The target was a bacterial CopG family transcriptional regulator.

Target sequence: MPEAEKITINMNVVDLGKVDLLVEEGFYSNRTDFIRTAIRNQLNRHDDEVRTSMSRRELAIGVISYDRAELEWHAEAGERLNIALTGLLSIASDVSPELARQTIQSIKIVGVFRASKAVKDALADRTH

Starting nanobody, numbered sequentially along the chain: EVQLVESGGGLVQAGGSLRLSCVASGITISNNWMAWYRQPPGNERDWVATIKDDRAYYADSVKGRFTVSRDNAKNTLYLQMNSLEPEDTATYYCWDDDYKIWGQGTLVTVSS

In silico complex, binder last:
């Protein structure tokens, strides 16, 4: 299962009431099922626009995670990463700020960047 | 010549304290990303703590027990180690991330 991120939004109570009726009638398993389906449908309607925007900005789609072992491999190879992503970038808590600075040359992210405060601070000068 | 020289290691009983020093020469460390690492016998070198300006960061295994600090007037990095445990036994290294240099290391042995 892909990495999930929690969001909190305020919604119109009449709309939520209608969603609850659909759940009670068995059209959806729960509120979350309705919301995820609605978002997926709306994203599908905008698929061309999203694809064009990502191509123009040179962004990939996805979830990318790095841990200490992976970054140490890149460091040993003398490789520096340039990350351009729409989605989630996650750097594990076992990555030191110095290892991150050694192995990551640039970050361009539209979405969520999850990392320790130490790593986020260490990469701030190269996060766009 | 540019070098980092660690000192202050030794033998200490569990629960004790030590203060490590890292004196820099040939460079000024005042604004640099500086770190302490440690290498337990037969193991990899592990990150311990990092300091940048007045901000300090710690590995989970040492939080609340170790304090990293810097005295810019003496061009010296410190590691105050309290509540030492046998698992803290290691050679401790000073690292300057801006200049990419290591010190020679200082051995800390914590006996039970």
């Amino acid at each position: 299962m892909p990495e999930a991120e929690k969001i909190t939004i305020n919604m119109n109570v009449v709309d939520l009431g209608k969603v609850d009726l659909l759940v009670e009638e068995g059209f959806y398993s729960n509120r979350t099922d309705f919301i995820r389906t609605a978002i997926r449908n709306q994203l599908n309607r905008h698929d061309d626009e999203v694809r064009t925007s990502m191509s123009r900005r040179e962004l990939a789609i996805g979830v990318i995670s790095y841990d200490r072992a992976e970054l140490e491999w890149h460091a040993e190879a003398g490789e520096r990463l340039n990350i351009a992503l729409t989605g989630l970038l996650s750097i594990a808590s076992d990555v030191s700020p110095e290892l991150a600075r050694q192995t990551i040359q640039s970050i361009k992210i539209v979405g969520v960047f999850r990392a320790s405060k130490a790593v986020k601070d260490a990469l701030a000068d190269r996060t766009h | 010549e540019v070098q980092l020289v660690e000192s202050g290691g030794g033998l200490v009983q569990a629960g004790g304290s030590l203060r490590l020093s890292c004196v820099a020469s040939g460079i000024t460390i005042s604004n640099n990303w500086m770190a302490w690492y440690r290498q337990p016998p037969g193991n990899e070198r592990d990150w311990v703590a990092t300091i940048k300006d007045d901000r300090a960061y710690y590995a989970d295994s040492v939080k609340g027990r170790f304090t990293v600090s810097r005295d810019n007037a003496k061009n010296t990095l410190y590691l105050q180690m309290n509540s030492l445990e046998p698992e803290d036994t290691a050679t401790y290294y000073c690292w300057d991330d801006d200049y990419k240099i290591w010190g020679q290391g200082t051995l800390v042995t914590v006996s039970s």

All structures and effects described here came from computational prediction, and none was measured.

## Design 1

Consider Thr28Asn + Trp95Phe, which was predicted to improve binding. Binder position 28, in CDR1, made no lasting contact with either side chain. In CDR3, Phe95 rested against target Glu98 as tryptophan had, so a smaller ring apparently sufficed. These contacts did not explain the gain. This became the working design.

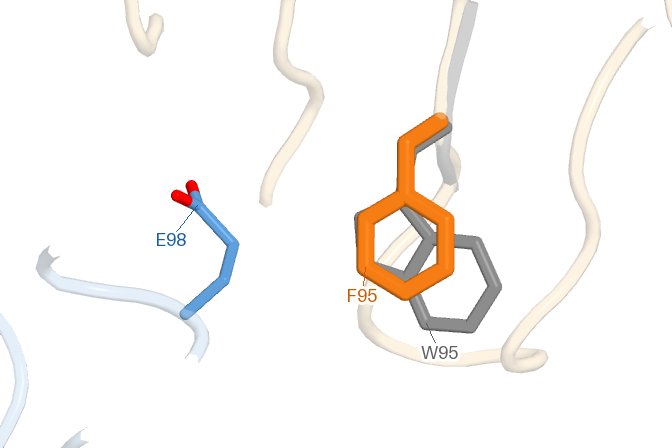
Trp95Phe beside Glu98, with the old side chain gray, the new one orange and target residues blue. Dashes in these pictures mark polar contacts in a single prediction; the text goes by what most predictions agree on, which may be fewer bonds.

## Design 2

Due to Asp97Tyr + Lys100Thr, the modelled interaction was severely undermined, and no reliable pose emerged. In CDR3, Asp97 had lain against target Glu98 and formed a salt bridge with target Arg101, while Lys100 only grazed target Gln102. Losing the charge pair was the likelier cause. Both mutations were dropped.

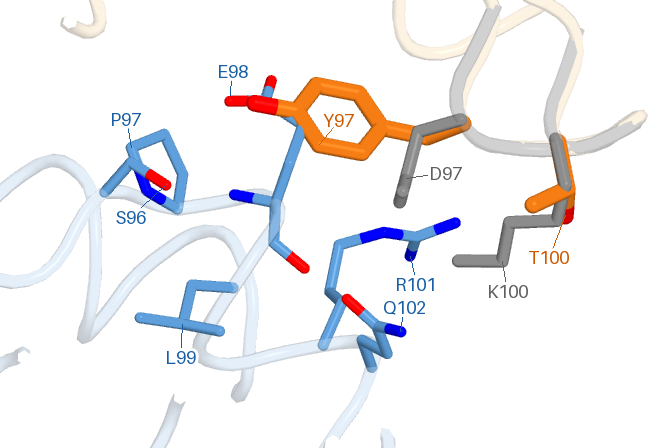
Asp97Tyr + Lys100Thr near target Glu98, Arg101 and Gln102, overlaid on the earlier pose.

## Design 3

Ala35Thr + Asp97Asn in the binder was likely to bind far more poorly than the working design, and was discarded without a credible pose. Ala35, in CDR1, had sat against target Glu98, where a branched threonine might have been cramped. Asparagine kept roughly the shape of Asp97 but lacked the charge that complemented target Arg101.

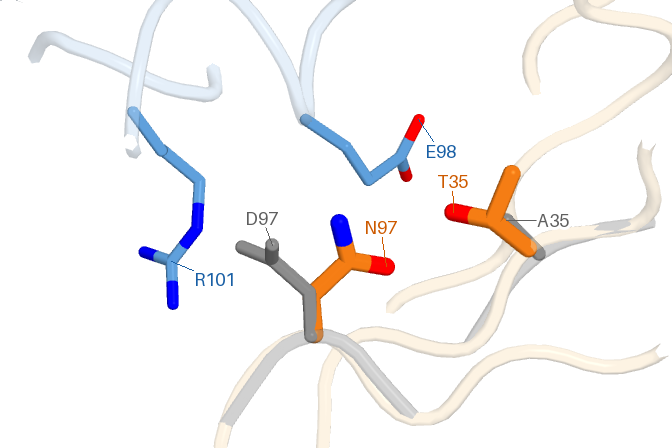
Ala35Thr + Asp97Asn with target Glu98 and Arg101, overlaid on the earlier pose.

## Design 4

Consider Thr50Val + Asp98Phe, which was predicted to weaken binding sharply. Thr50, in CDR2, had touched target Pro97 and hydrogen-bonded to target Glu98, a bond that valine's side chain cannot make. Phenylalanine also removed the salt bridge from binder Asp98 to target Arg101. Either loss could explain the uncertain placement of this rejected design.

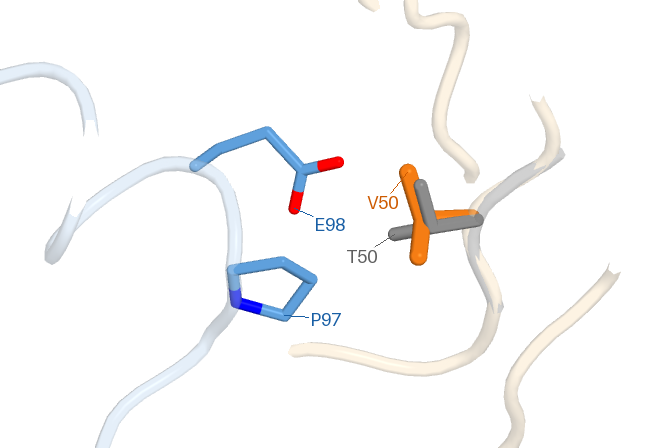
Thr50Val beside target Pro97 and Glu98, overlaid on the earlier pose.

## Design 5

Due to Trp33Phe + Asp98Ser, the predicted interaction was badly weakened, with no dependable pose. The broad ring of Trp33, in CDR1, had covered target Arg101, Asp121 and Ala122. Phenylalanine offered less surface and serine no charge, so both mutations may have loosened the hold on Arg101. Neither was kept.

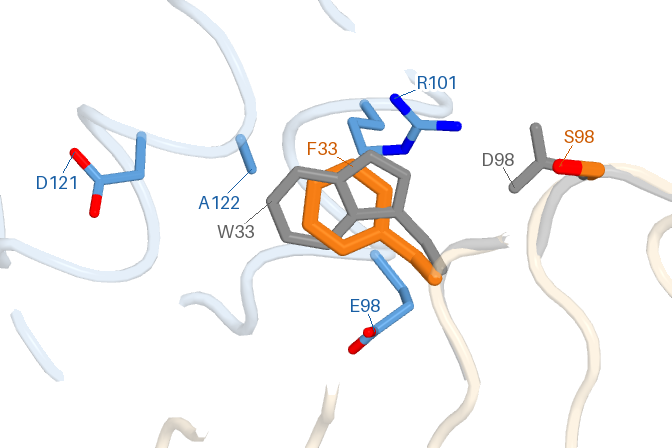
Trp33Phe + Asp98Ser near target Arg101, Asp121 and Ala122, overlaid on the earlier pose.

## Design 6

Trp33Val + Tyr57Glu in the binder was expected to bind much worse, and was set aside with its pose unresolved. Tyr57, in CDR2, had lain along target Lys117, Ala118 and Asp121, hydrogen-bonding to the last. Glutamate probably brought repulsion from that aspartate, while valine offered little of Trp33's surface.

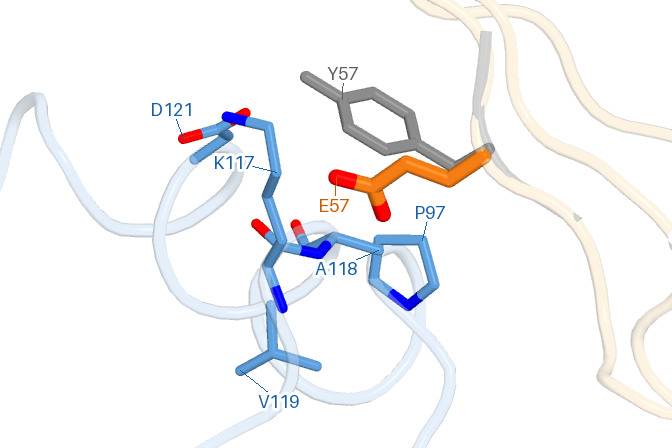
Tyr57Glu near target Lys117, Ala118 and Asp121, overlaid on the earlier pose.

## Design 7

Consider Tyr57Arg + Asp97Glu, which greatly worsened predicted binding and left no trustworthy pose. Arginine could in principle have paired with target Asp121, but it replaced a well-seated ring near the positive target Lys117. Glutamate kept Asp97's charge with a longer reach. Suitable charges alone were apparently insufficient, and the pair was dropped.

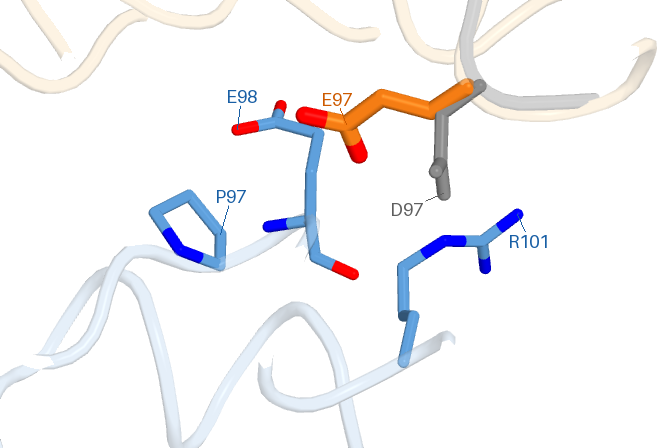
Asp97Glu near target Pro97, Glu98 and Arg101, overlaid on the earlier pose.

## Design 8

Due to Met34Ile + Lys100Arg, the modelled interaction was reinforced. Ile34, in CDR1, gave up methionine's faint contact with target Glu98. Arg100 settled against target Gln102, which lysine had only brushed. Arginine's broad, flat tip plausibly helped, though its effect was not isolated. Both mutations entered the working design.

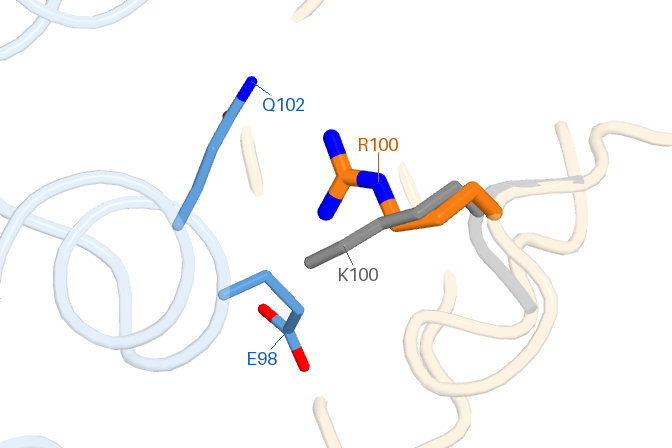
Lys100Arg with target Glu98 and Gln102.

## Design 9

Ala35Arg + Thr50Gln in the binder was likely a far poorer binder than the working design. Ala35 had been just touching target Glu98, with Thr50 hydrogen-bonded to it. Both replacements could bond to a glutamate, but their length may have overcrowded the site. No convincing pose appeared, and neither was retained.

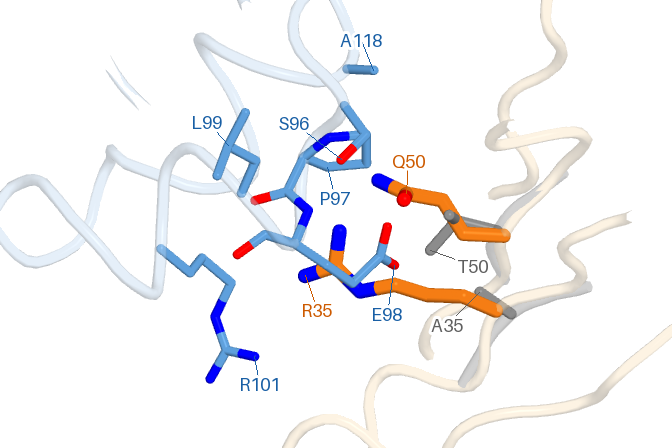
Ala35Arg + Thr50Gln around target Pro97 and Glu98, overlaid on the earlier pose.

## Design 10

Consider Phe95Trp + Asp97Ser, which was predicted to impair binding heavily. The design could not be placed reliably and was abandoned. Tryptophan had already fitted against target Glu98 in the starting nanobody, so suspicion fell mainly on Ser97, which could not form a salt bridge with target Arg101.

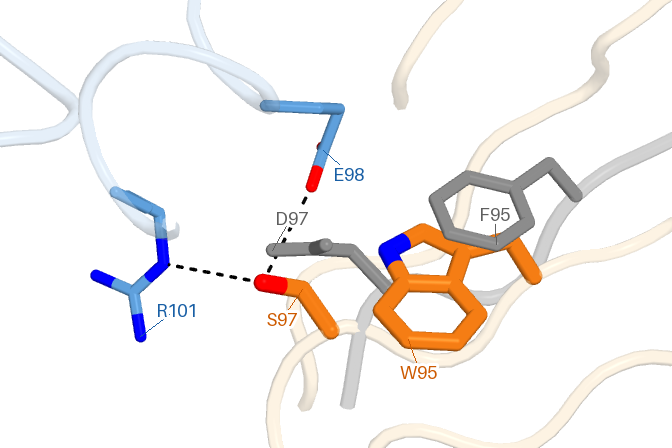
Phe95Trp + Asp97Ser with target Glu98 and Arg101.

## Design 11

Due to Asp97Ala + Arg100Thr, the computed interaction was deeply undermined, leaving the pose undetermined. Alanine removed the charge facing target Arg101, and threonine was probably too short to reproduce Arg100's contact with target Gln102. The working design kept both original residues.

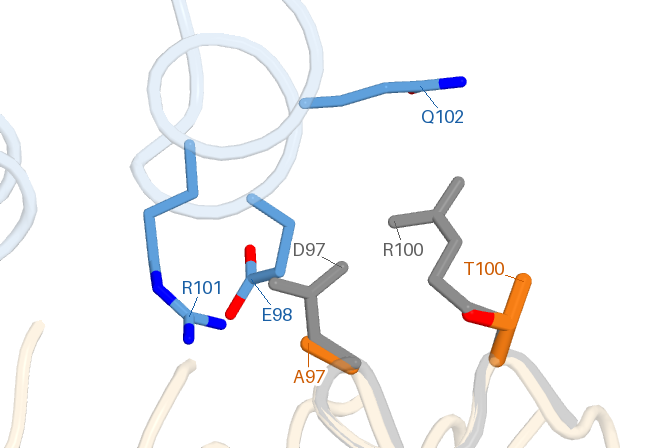
Asp97Ala + Arg100Thr near target Glu98, Arg101 and Gln102, overlaid on the earlier pose.

## Design 12

Arg55Thr + Tyr99Asn in the binder was likely a better binder than the working design, and replaced it. Arg55, in CDR2, had formed a salt bridge with target Asp121, whereas Thr55 made no persistent contact. Neither did tyrosine or asparagine at CDR3 position 99. That bridge appeared dispensable, but these contacts left the gain unexplained. Binder Arg100 now also hydrogen-bonded to target Gln102.

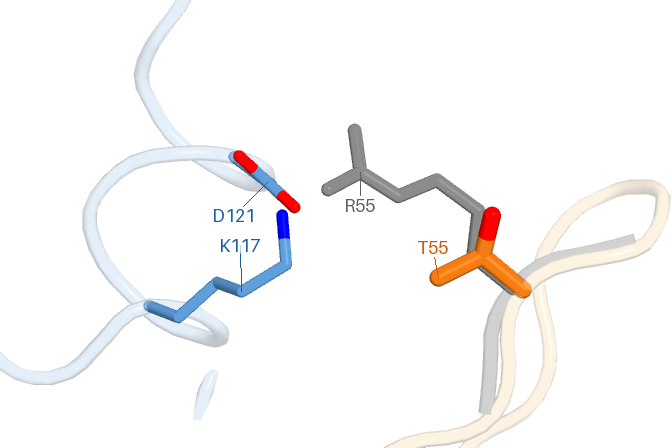
Arg55Thr beside target Lys117 and Asp121.

## Design 13

Consider Asp98Tyr + Arg100Asn, which was predicted to worsen binding and was not kept. Tyr98 lost the salt bridge to target Arg101, and Asn100 preserved a hydrogen bond to target Gln102 without arginine's close packing. Binder Asp97 pressed closer to Arg101, while framework Tyr37 stopped resting on target Glu98. The pose survived, suggesting that Asp98 was helpful without being essential.

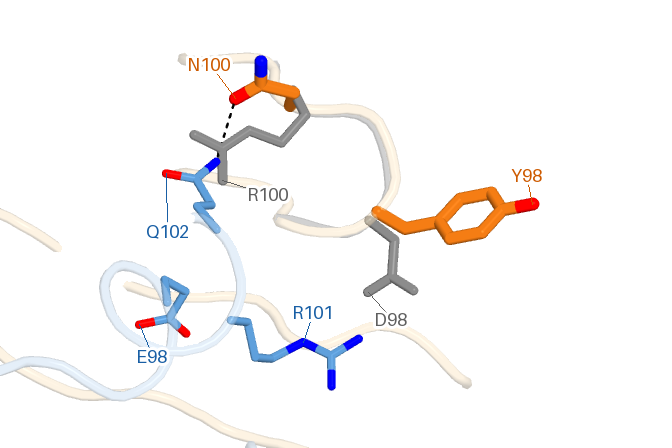
Asp98Tyr + Arg100Asn with target Glu98, Arg101 and Gln102.

## Design 14

Due to Tyr57Ser + Arg100Lys, the predicted interaction was drastically weakened, and the design was dropped with no secure pose. Lys100 had supported a pose earlier, which pointed toward Ser57. Serine retained a hydroxyl but probably could neither cover target Lys117 and Ala118 nor reach target Asp121.

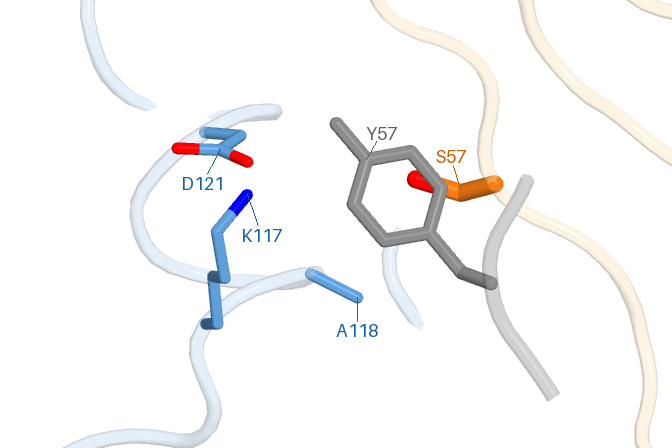
Tyr57Ser near target Lys117, Ala118 and Asp121.

## Design 15

Ala35Leu + Thr50Phe in the binder was expected to bind far worse, and was rejected without a credible pose. Both mutations put hydrophobic bulk beside the charged target Glu98, and phenylalanine removed Thr50's hydrogen bond to it. Crowding and poorly compensated burial of that charge were plausible causes.

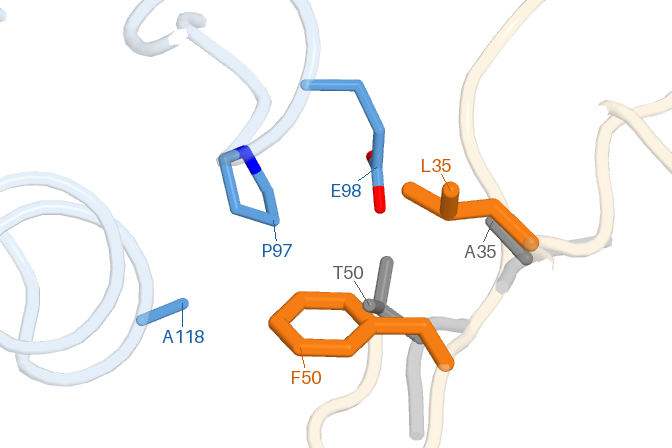
Ala35Leu + Thr50Phe near target Pro97, Glu98 and Ala118, overlaid on the earlier pose.

## Design 16

Consider Ile34Met + Phe95Trp, a return to two starting residues, which lowered predicted binding. Met34 again skimmed target Glu98 and Trp95 lay against it, but binder Tyr37 lost its packing there and Arg100 lost its hydrogen bond to target Gln102. The larger residues may have nudged their neighbours out of place. Neither reversion was kept.

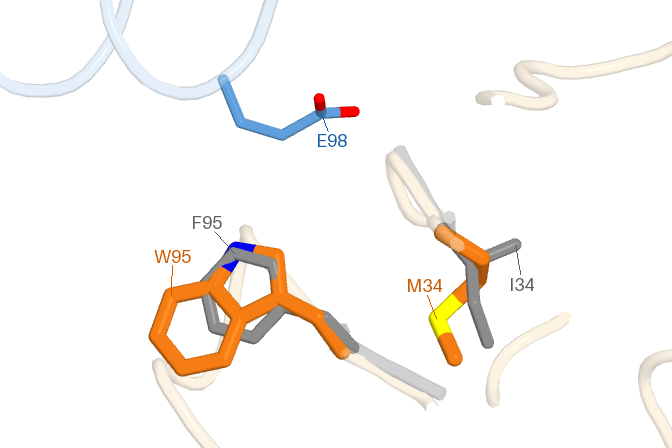
Ile34Met + Phe95Trp beside target Glu98.

## What the predictions favored

The best overall was design 12, carrying Thr28Asn + Met34Ile + Arg55Thr + Trp95Phe + Tyr99Asn + Lys100Arg. It was predicted to bind far better than the starting nanobody, with moderate confidence in its interface.

Final sequence: EVQLVESGGGLVQAGGSLRLSCVASGINISNNWIAWYRQPPGNERDWVATIKDDTAYYADSVKGRFTVSRDNAKNTLYLQMNSLEPEDTATYYCFDDDNRIWGQGTLVTVSS

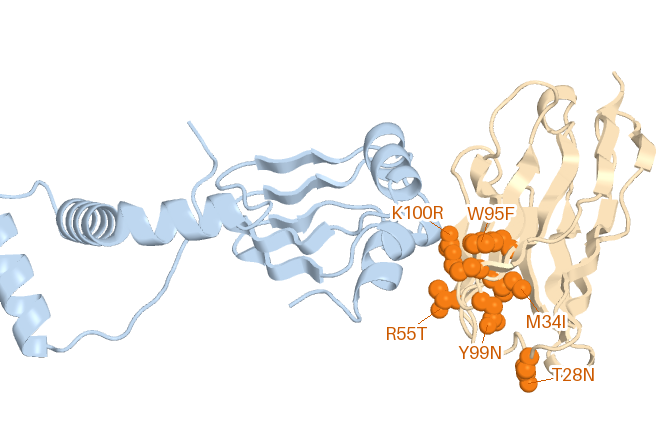
The final complex, with the target pale blue, the binder pale orange and the changed side chains as orange spheres.

The modelled interface centred on the target's helical residues Glu98 and Arg101. Around Glu98, the predictions favored hydrogen bonds from binder Tyr37, Trp47 and Thr50, with phenylalanine at 95 and a small alanine at 35. For Arg101, they favored aspartates at binder positions 97 and 98 and the broad ring of Trp33. Tyr57 suited the target's Lys117, Ala118 and Asp121 patch, and Arg100 suited target Gln102. Framework Glu44 and Asp46 formed salt bridges with target Arg68, although they were never varied.

The predictions argued against replacing Asp97, even with glutamate, shrinking Trp33, removing the Tyr57 ring, or adding bulk at 35 and 50. Because mutations always came in pairs, these preferences remained inferences. The favored designs preserved this core while changing its edges and trimming the ring at 95.